Target, a bacterial DUF1330 domain-containing protein: MAVDPQHTDVERFMREDPGGPVVILNLVRFKEGGRASYEAYASAVMPFIQKVGAQPLYAGDGSTALVADPGQTWDAVLLVRYPSRAAFLQMVADPEYQHIAHLRTEALQEAVLQATTPWATSPEP

Starting antibody Fv, with its residues marked HC (heavy chain) or LC (light chain) and numbered sequentially along each: VH: EVQLVESGAEVKKPGSSVKVSCKASGDSFRLYIISWVRQAPGQGLEWMGGILALLDKTNYAQKFQGRVTITADESTSTAYMELSSLRSEDTAVYYCARLLEQEPFSPDDDDEKDVWGQGTTVTVSS VL: QSALTQPASVSGSLGQSVTISCTGSSSDTGGYGRFSWYQQHPGKAPNLMIYDTTRQSGVSNRFSGSKSGNTASLTISGLQAEDEADYYCSSLASSGNLVFGGGTKLTVL

Backbone model:
């Protein structure tokens, strides 16, 4: 199971870009002992998020799963708004970011990174 | 599968410039970094710089800052390295390469490896 | 000058083991001590052997990489004649630039 973006997924992400801001959902499940590595990553990534003009909207621990099949529970849920899909890719491709990216990779058993399109009634910047 | 093919050997005079091309085959040219590495006769490897075409982002080694210009043309999947104010010590083989260590995004499938061009010999003589 | 320090040469007899070291500063390694190792035979492009501590596909298990702090080691066991080559380490510096070591010539006796 991949926890990092791959070439095919990056190509599709760019091809399907409608333009404008994107809110990216991050669902994570930690490896045994991985929470500390993920918390180190979450602390270290903030300057990079700020550099590309992104805004964390939500971050929280996974709690009771009221409706879920086996394997559909997560240890943390994060929502981050980027001003564009290009801004997200600028952050990922930043060489300084690449030095801390291993903290996320090493922390995670499983992850989802999914772009979302807000509904017409969603708050807008 | 990515392959990199460089332009042919060049003979140049001191004070002139050289521009070496590196044509990539395969998909995803804009997503990986094309680097330039040179090697003078009997000497070690020197990283000169690289470009990520997706973001038009270049990095240059300090030694070459001001003399090297690296560009990319996505429509032809070709990277270029131009070195100006040539001196005899610039005589070297110039490689273009996709270096795994610099890749910002993971390759598809678990087929992770470097790709190197065949090398372009540039000779600077008076 | 090269920011990664390697010995200029090492030698070993057929069937023995040799170890090549590579040391950089924190800035040369981005503070995380991640290194790669390349083998180069005369007249050929470098060939990536080890990425960090992971052996690349098609590379003999006689080659192994290890690291501690800002020092990496390439160990070649069971030396064979074809192992005679130049070996380079590399690392991604804090700047995002790639840095190579000065190279080590391995002679098989």
């Amino acid at each position: 199971m991949a926890v990092d973006p791959q070439h095919t997924d990056v190509e599709r992400f760019m091809r399907e870009d409608p333009g404008g801001p994107v809110v990216i959902l991050n669902l994570v499940r930690f490896k045994e002992g991985g929470r500390a590595s993920y918390e180190a990553y979450a602390s270290a990534v903030m300057p990079f998020i700020q550099k590309v003009g992104a805004q964390p909207l939500y971050a929280g621990d996974g709690s009771t799963a009221l409706v879920a099949d086996p394997g559909q529970t997560w240890d943390a849920v994060l929502l981050v708004r980027y001003p564009s899909r290009a801004a997200f890719l600028q952050m990922v491709a930043d060489p300084e970011y690449q030095h801390i990216a291993h903290l996320r990779t090493e922390a995670l058993q499983e992850a989802v990174l999914q772009a979302t399109t807000p509904w017409a009634t969603s708050p807008e910047p | 599968e990515v392959q990199l093919v460089e332009s042919g050997a060049e003979v140049k005079k001191p004070g002139s410039s050289v521009k070496v091309s590196c044509k990539a085959s395969g998909d995803s040219f804009r997503l990986y970094i094309i680097s330039w590495v040179r090697q003078a006769p009997g000497q070690g490897l020197e990283w000169m710089g690289g470009i990520l075409a997706l973001l038009d982002k270049t990095n240059y080694a300090q030694k070459f800052q001001g003399r090297v210009t690296i560009t990319a043309d996505e429509s032809t999947s070709t990277a270029y390295m131009e070195l100006s104010s040539l001196r005899s010590e610039d005589t070297a083989v110039y490689y273009c390469a996709r270096l795994l260590e610099q890749e910002p995004f993971s390759p598809d499938d678990d087929d992770e490896k470097d790709v190197w061009g065949q090398g372009t010999t540039v000779t600077v003589s008076s | 000058q090269s920011a990664l320090t390697q010995p200029a040469s090492v030698s070993g007899s057929l069937g023995q083991s040799v170890t090549i070291s590579c040391t950089g500063s924190s800035s040369d390694t981005g503070g995380y001590g991640r290194f790669s190792w390349y083998q180069q035979h005369p007249g050929k492009a470098p060939n990536l052997m080890i990425y960090d501590t992971t052996r690349q596909s098609g590379v003999s298990n006689r080659f192994s990489g290890s690291k501690s702090g800002n020092t990496a080691s390439l160990t070649i066991s069971g030396l064979q004649a074809e192992d005679e080559a130049d070996y380079y380490c590399s690392s991604l510096a804090s700047s995002g630039n790639l840095v190579f070591g000065g190279g080590t010539k391995l002679t098989v006796l």

All structures and binding effects described here are computed estimates that would need to be confirmed by experiment.

## Mutant 1

The interface after HC Asn59Asp and LC Ala93Gly is predicted to be about as stable as before. HC residue 59 only grazes target Pro95, whether neutral or charged. LC residue 93 hydrogen-bonds to target His99 through its backbone, so the bond survives removal of the methyl group. Neither edit is kept.

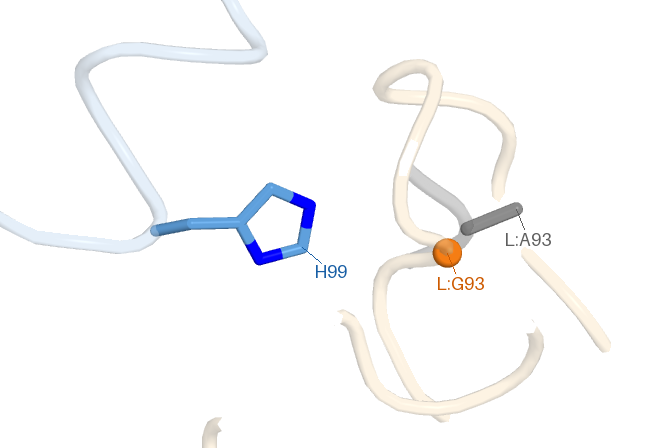
LC Ala93Gly beside target His99, with the old side chain in gray, the new in orange and the target in blue. Only one of the repeated predictions is pictured each time, with dashes for its possible hydrogen bonds; the text goes by what most predictions agree on, which may be fewer bonds.

## Mutant 2

HC Lys57Thr probably improves binding, according to the prediction. Neither side chain at this CDR-H2 position makes lasting contact with the target, so any effect is presumably indirect. Elsewhere, HC Leu55 gains packing against target Leu89, while HC Leu31 loses target Val10 and LC Tyr32 loses target His99. These shifts do not clearly explain the gain. The edit is carried forward.

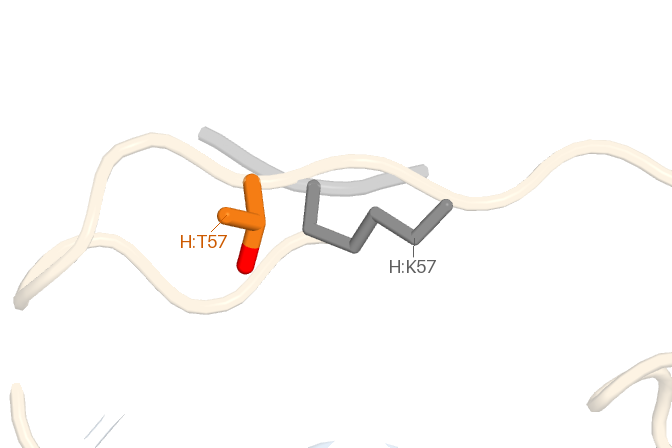
HC Lys57Thr, with no target residue near enough to be drawn.

## Mutant 3

The HC Leu31Lys form is predicted to grip the target more tightly than the best design so far. The CDR-H1 leucine lies against target His7 and Glu11. Lysine preserves both contacts and adds a salt bridge to Glu11 and a hydrogen bond to target Thr8. It likely suits this site because its long aliphatic stem still packs while its amine pairs with the acid. In CDR-H3, HC Glu103, Pro104 and Phe105 also gain packing contacts. The edit is retained.

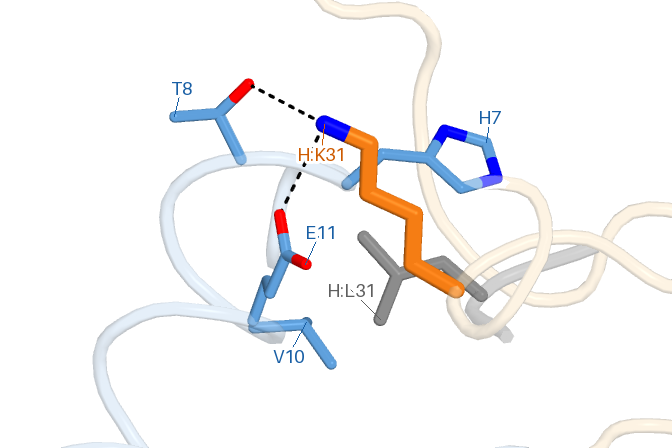
HC Leu31Lys with target His7, Thr8, Val10 and Glu11.

## Mutant 4

Following HC Pro104Tyr and HC Ser106Arg, the antibody is expected to bind less tightly than the best design so far. In CDR-H3, tyrosine keeps proline's packing against target Ala93 and Gln98 but loses the backbone hydrogen bond to Gln98. Arginine preserves serine's main-chain pairing with target Pro5 and His7 and also reaches target Asp4. However, hydrogen bonds from HC Lys31 to target Thr8 and from HC Asp108 to the target His7 backbone disappear. The larger residues may distort the loop, although their effects cannot be separated. Both are dropped.

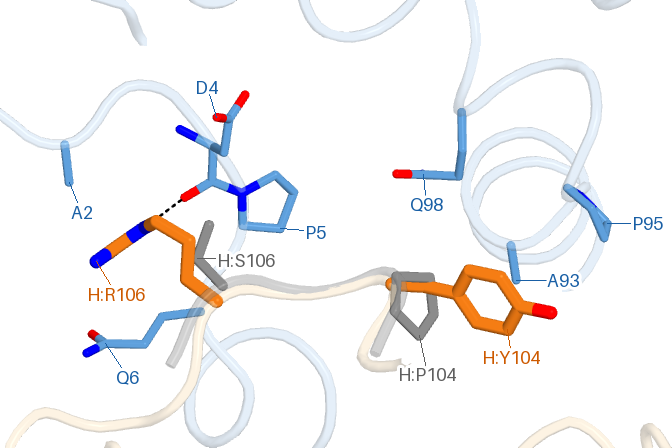
HC Pro104Tyr and Ser106Arg among target residues including Asp4, Pro5, Gln6, Ala93 and Gln98.

## Mutant 5

From the modelling, it seems that the variant with HC Glu103Asp and HC Glu112Asp binds less strongly than the best design so far. Each edit shortens a CDR-H3 acid by one methylene. HC residue 103 keeps its hydrogen bond to target His7 but stops packing against it, while HC residue 112 remains in marginal contact with that histidine. HC Lys31 loses its bond to target Thr8. Shortening both acids together may loosen the fit around the histidine. The pair is not kept.

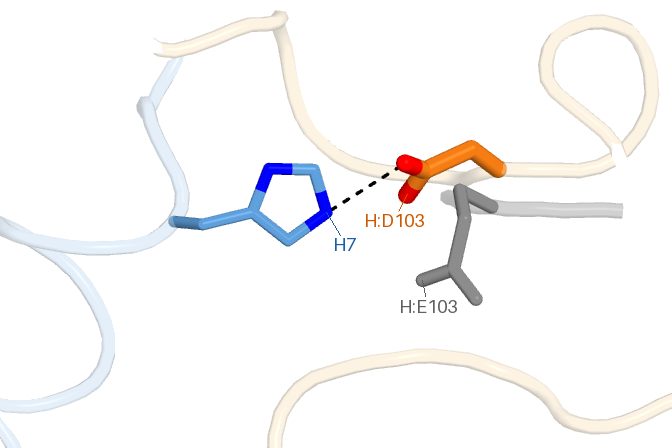
HC Glu103Asp beside target His7.

## Mutant 6

For LC Thr29Asn, the computed verdict is a loss of binding. Neither residue at this CDR-L1 position steadily engages the target, and no contact changes elsewhere, so the contacts leave the result unexplained. Threonine stays.

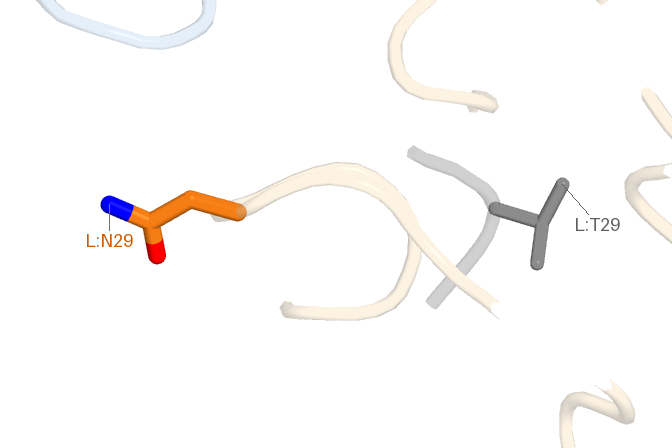
LC Thr29Asn, with the old binder superposed on the new pose and no target residue close enough to show.

## Mutant 7

The modelled interface after HC Glu103Asp and LC Leu92Ser is plausibly more stable than that of the best design so far. This time HC Asp103 retains both the hydrogen bond and the packing with target His7, and the unedited HC Glu112 gains a hydrogen bond to the same residue. In CDR-L3, serine keeps leucine's backbone bond to target His99.

HC Lys31 again loses its bond to target Thr8, so that loss alone is unlikely to explain mutants 4 and 5. HC Glu103Asp appears in both a favorable and an unfavorable pair, and neither of the present edits can be credited separately. Both are carried forward.

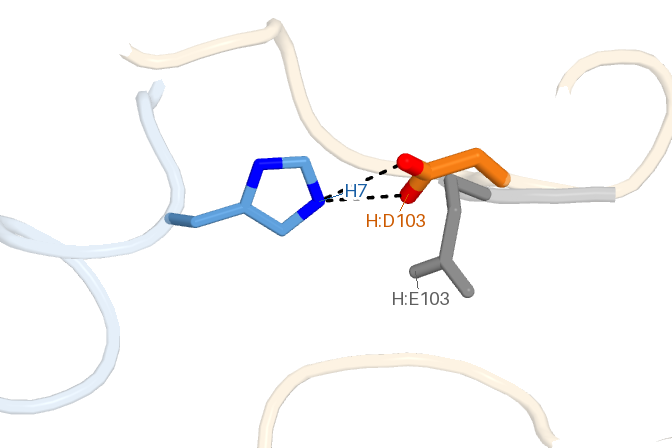
HC Glu103Asp and the neighboring target His7.

## Mutant 8

HC Lys31Leu with HC Pro107Ile probably impairs binding, as computed against the best design so far. Restoring leucine removes the salt bridge to target Glu11 and the packing against target His7. In CDR-H3, isoleucine rests against target Gln6 but lacks the backbone hydrogen bond that proline makes to it. Nearby, backbone bonds from HC Pro104 to target Gln98 and from HC Ser106 to target Pro5 are lost. The result agrees with the benefit of lysine in mutant 3, though an altered loop shape may also contribute. Neither edit is adopted.

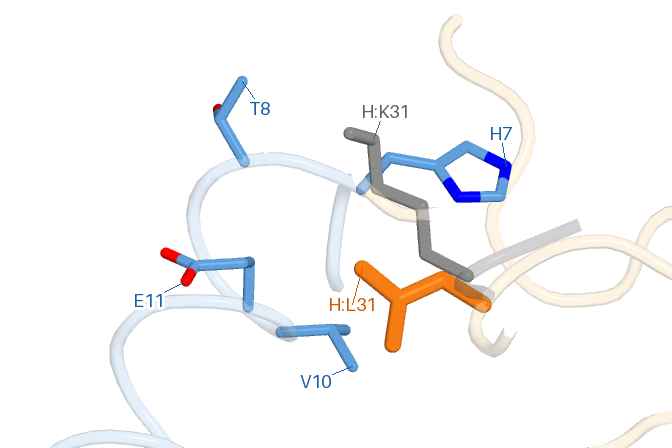
HC Lys31Leu with target His7, Thr8, Val10 and Glu11.

## Mutant 9

The form carrying HC Ser106Tyr and HC Asp108His is predicted to hold the target far less tightly than the best design so far. Before the edits, the serine pairs with the backbone of target Pro5 and His7, while the aspartate hydrogen-bonds to the backbone of target His7 and Thr8 and to the Thr8 side chain. The mutant cannot be placed reliably on the target, so its contacts are unknown. Two bulky rings may be incompatible with this close polar network. Both edits are discarded.

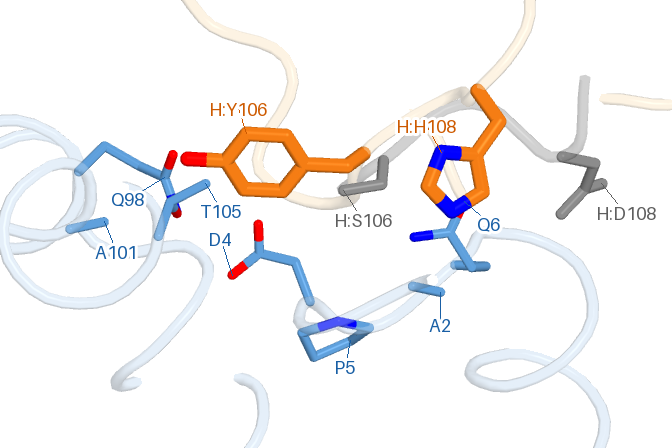
HC Ser106Tyr and Asp108His with target residues including Asp4, Pro5, Gln6 and Gln98.

## Mutant 10

Following HC Leu55Phe and HC Asp103Ser, binding is expected to be much weaker than for the best design so far. In CDR-H2, phenylalanine meets the same target helix residues as leucine: Ala86, Leu89 and Gln90. Serine still hydrogen-bonds to target His7 but gives up the packing and the negative charge. HC Ser28 also loses its bond to target Glu11. Crowding at the helix or poorer support for the histidine could be responsible, but neither edit is tested alone. Neither is kept.

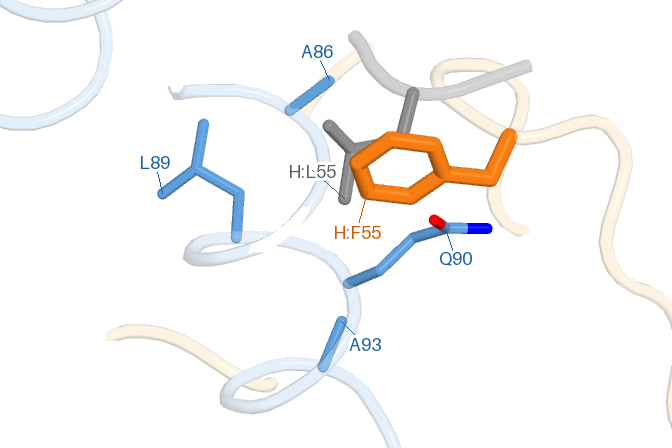
HC Leu55Phe with target Ala86, Leu89, Gln90 and Ala93.

## Mutant 11

The variant with HC Pro104Leu and LC Tyr32Thr appears, in the prediction, to bind far less strongly than the best design so far. Leucine still contacts target Ala93 and Gln98 but, like tyrosine in mutant 4, lacks the backbone bond to Gln98. This suggests that proline's ring helps to orient the main chain. In CDR-L1, the short threonine does not replace tyrosine's contact with target His102. HC Glu112 also loses its bond to target His7. Either edit could dominate the loss, and both are dropped.

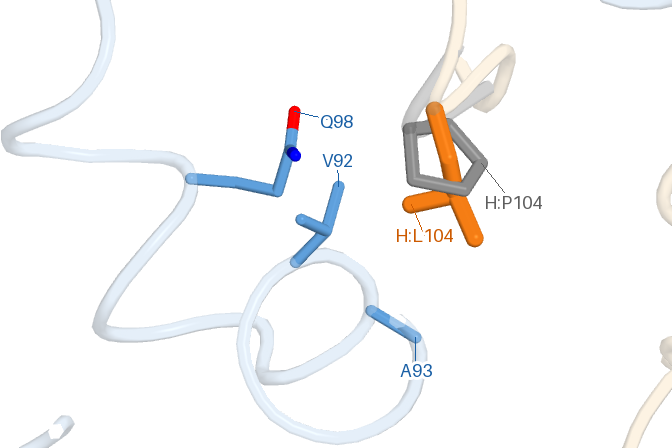
HC Pro104Leu with target Val92, Ala93 and Gln98.

## Mutant 12

For HC Phe105Asn, the verdict is a large loss in predicted binding. This CDR-H3 phenylalanine sits against target His7, Val10 and Val92, bridging two helical segments that are distant in sequence. With asparagine, no dependable binding arrangement emerges. A small polar amide probably cannot fill this largely hydrophobic site. Phenylalanine is retained.

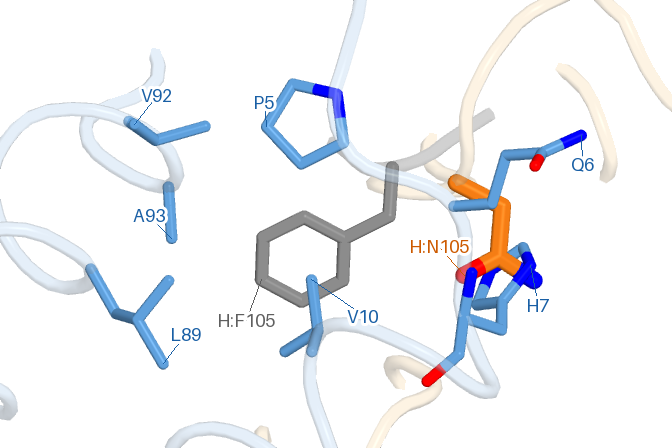
HC Phe105Asn superposed on the earlier design's pose, with target residues including His7, Val10, Leu89 and Val92.

## Mutant 13

The interface after HC Tyr32His is computed to be far less stable than that of the best design so far. Both rings at this CDR-H1 position lie against target His7. With histidine, however, HC Glu112 loses its bond to that residue and HC Leu55 loses contact with target Ala86. The larger tyrosine may help to organize its neighbors, although these modest changes do not fully account for so large an effect. The edit is not kept.

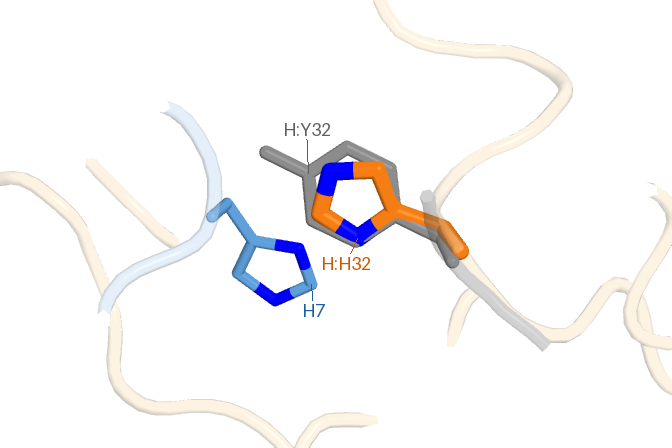
HC Tyr32His beside target His7.

## Mutant 14

HC Leu55Ile probably makes little difference to predicted binding. Isoleucine keeps leucine's contacts with target Leu89 and Gln90 but not with Ala86, while LC Ser94 gains packing against target His99. This helical surface seems to accept either aliphatic isomer. The best design so far is unchanged.

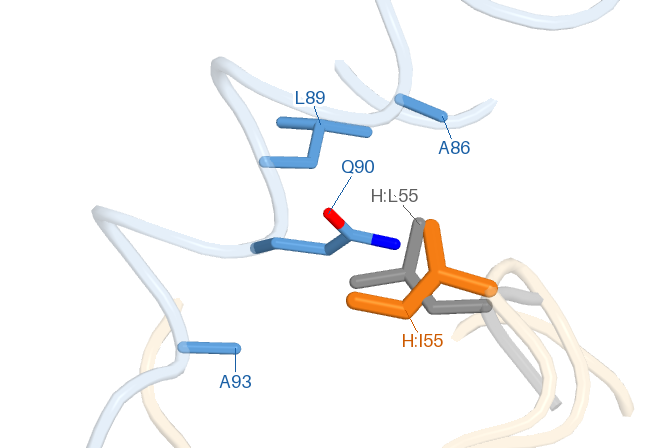
HC Leu55Ile with target Ala86, Leu89, Gln90 and Ala93.

## Final design and target preferences

The overall best design is mutant 7, which carries HC Leu31Lys, HC Lys57Thr, HC Glu103Asp and LC Leu92Ser. It is predicted to bind far better than the starting antibody, and its interface is modelled with confidence.

Final sequence: VH: EVQLVESGAEVKKPGSSVKVSCKASGDSFRKYIISWVRQAPGQGLEWMGGILALLDTTNYAQKFQGRVTITADESTSTAYMELSSLRSEDTAVYYCARLLEQDPFSPDDDDEKDVWGQGTTVTVSS VL: QSALTQPASVSGSLGQSVTISCTGSSSDTGGYGRFSWYQQHPGKAPNLMIYDTTRQSGVSNRFSGSKSGNTASLTISGLQAEDEADYYCSSSASSGNLVFGGGTKLTVL

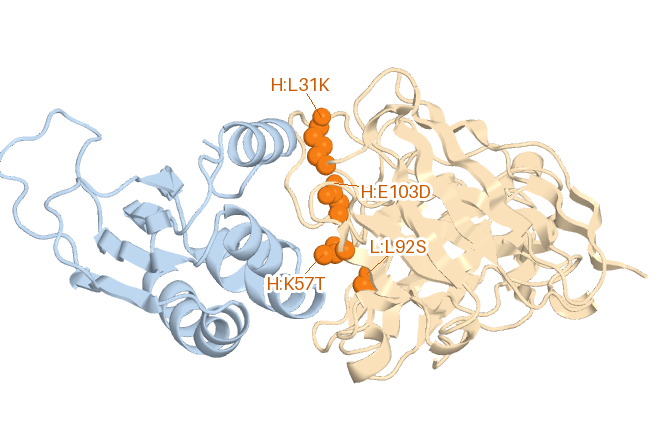
The final complex, with the target in pale blue, the binder in pale orange and side chains that differ from the start as orange spheres.

The predictions favor a binder that surrounds target His7, mainly through CDR-H3. Single edits give the clearest support to three side chains: phenylalanine at HC 105 against target Val10 and Val92, tyrosine at HC 32 against target His7, and a positively charged lysine at HC 31 facing target Glu11.

Paired edits suggest, less directly, keeping prolines at HC 104 and 107 for loop shape, serine at HC 106 and aspartate at HC 108 for hydrogen bonding to the target backbone, acids at HC 103 and 112 beside target His7, and tyrosine at LC 32 against target His102. HC 55 accepts leucine or isoleucine. LC 92 and 93 reach target His99 through their backbones when they bond to it, and appear to tolerate small side chains.

The predictions disfavor shrinking the contacting aromatic residues, shortening HC Glu103 and Glu112 together, and introducing bulky residues in place of the prolines or small polar residues of CDR-H3. Positions without steady target contact also need checking, since edits at HC 57 and LC 29 shift predicted binding in opposite directions.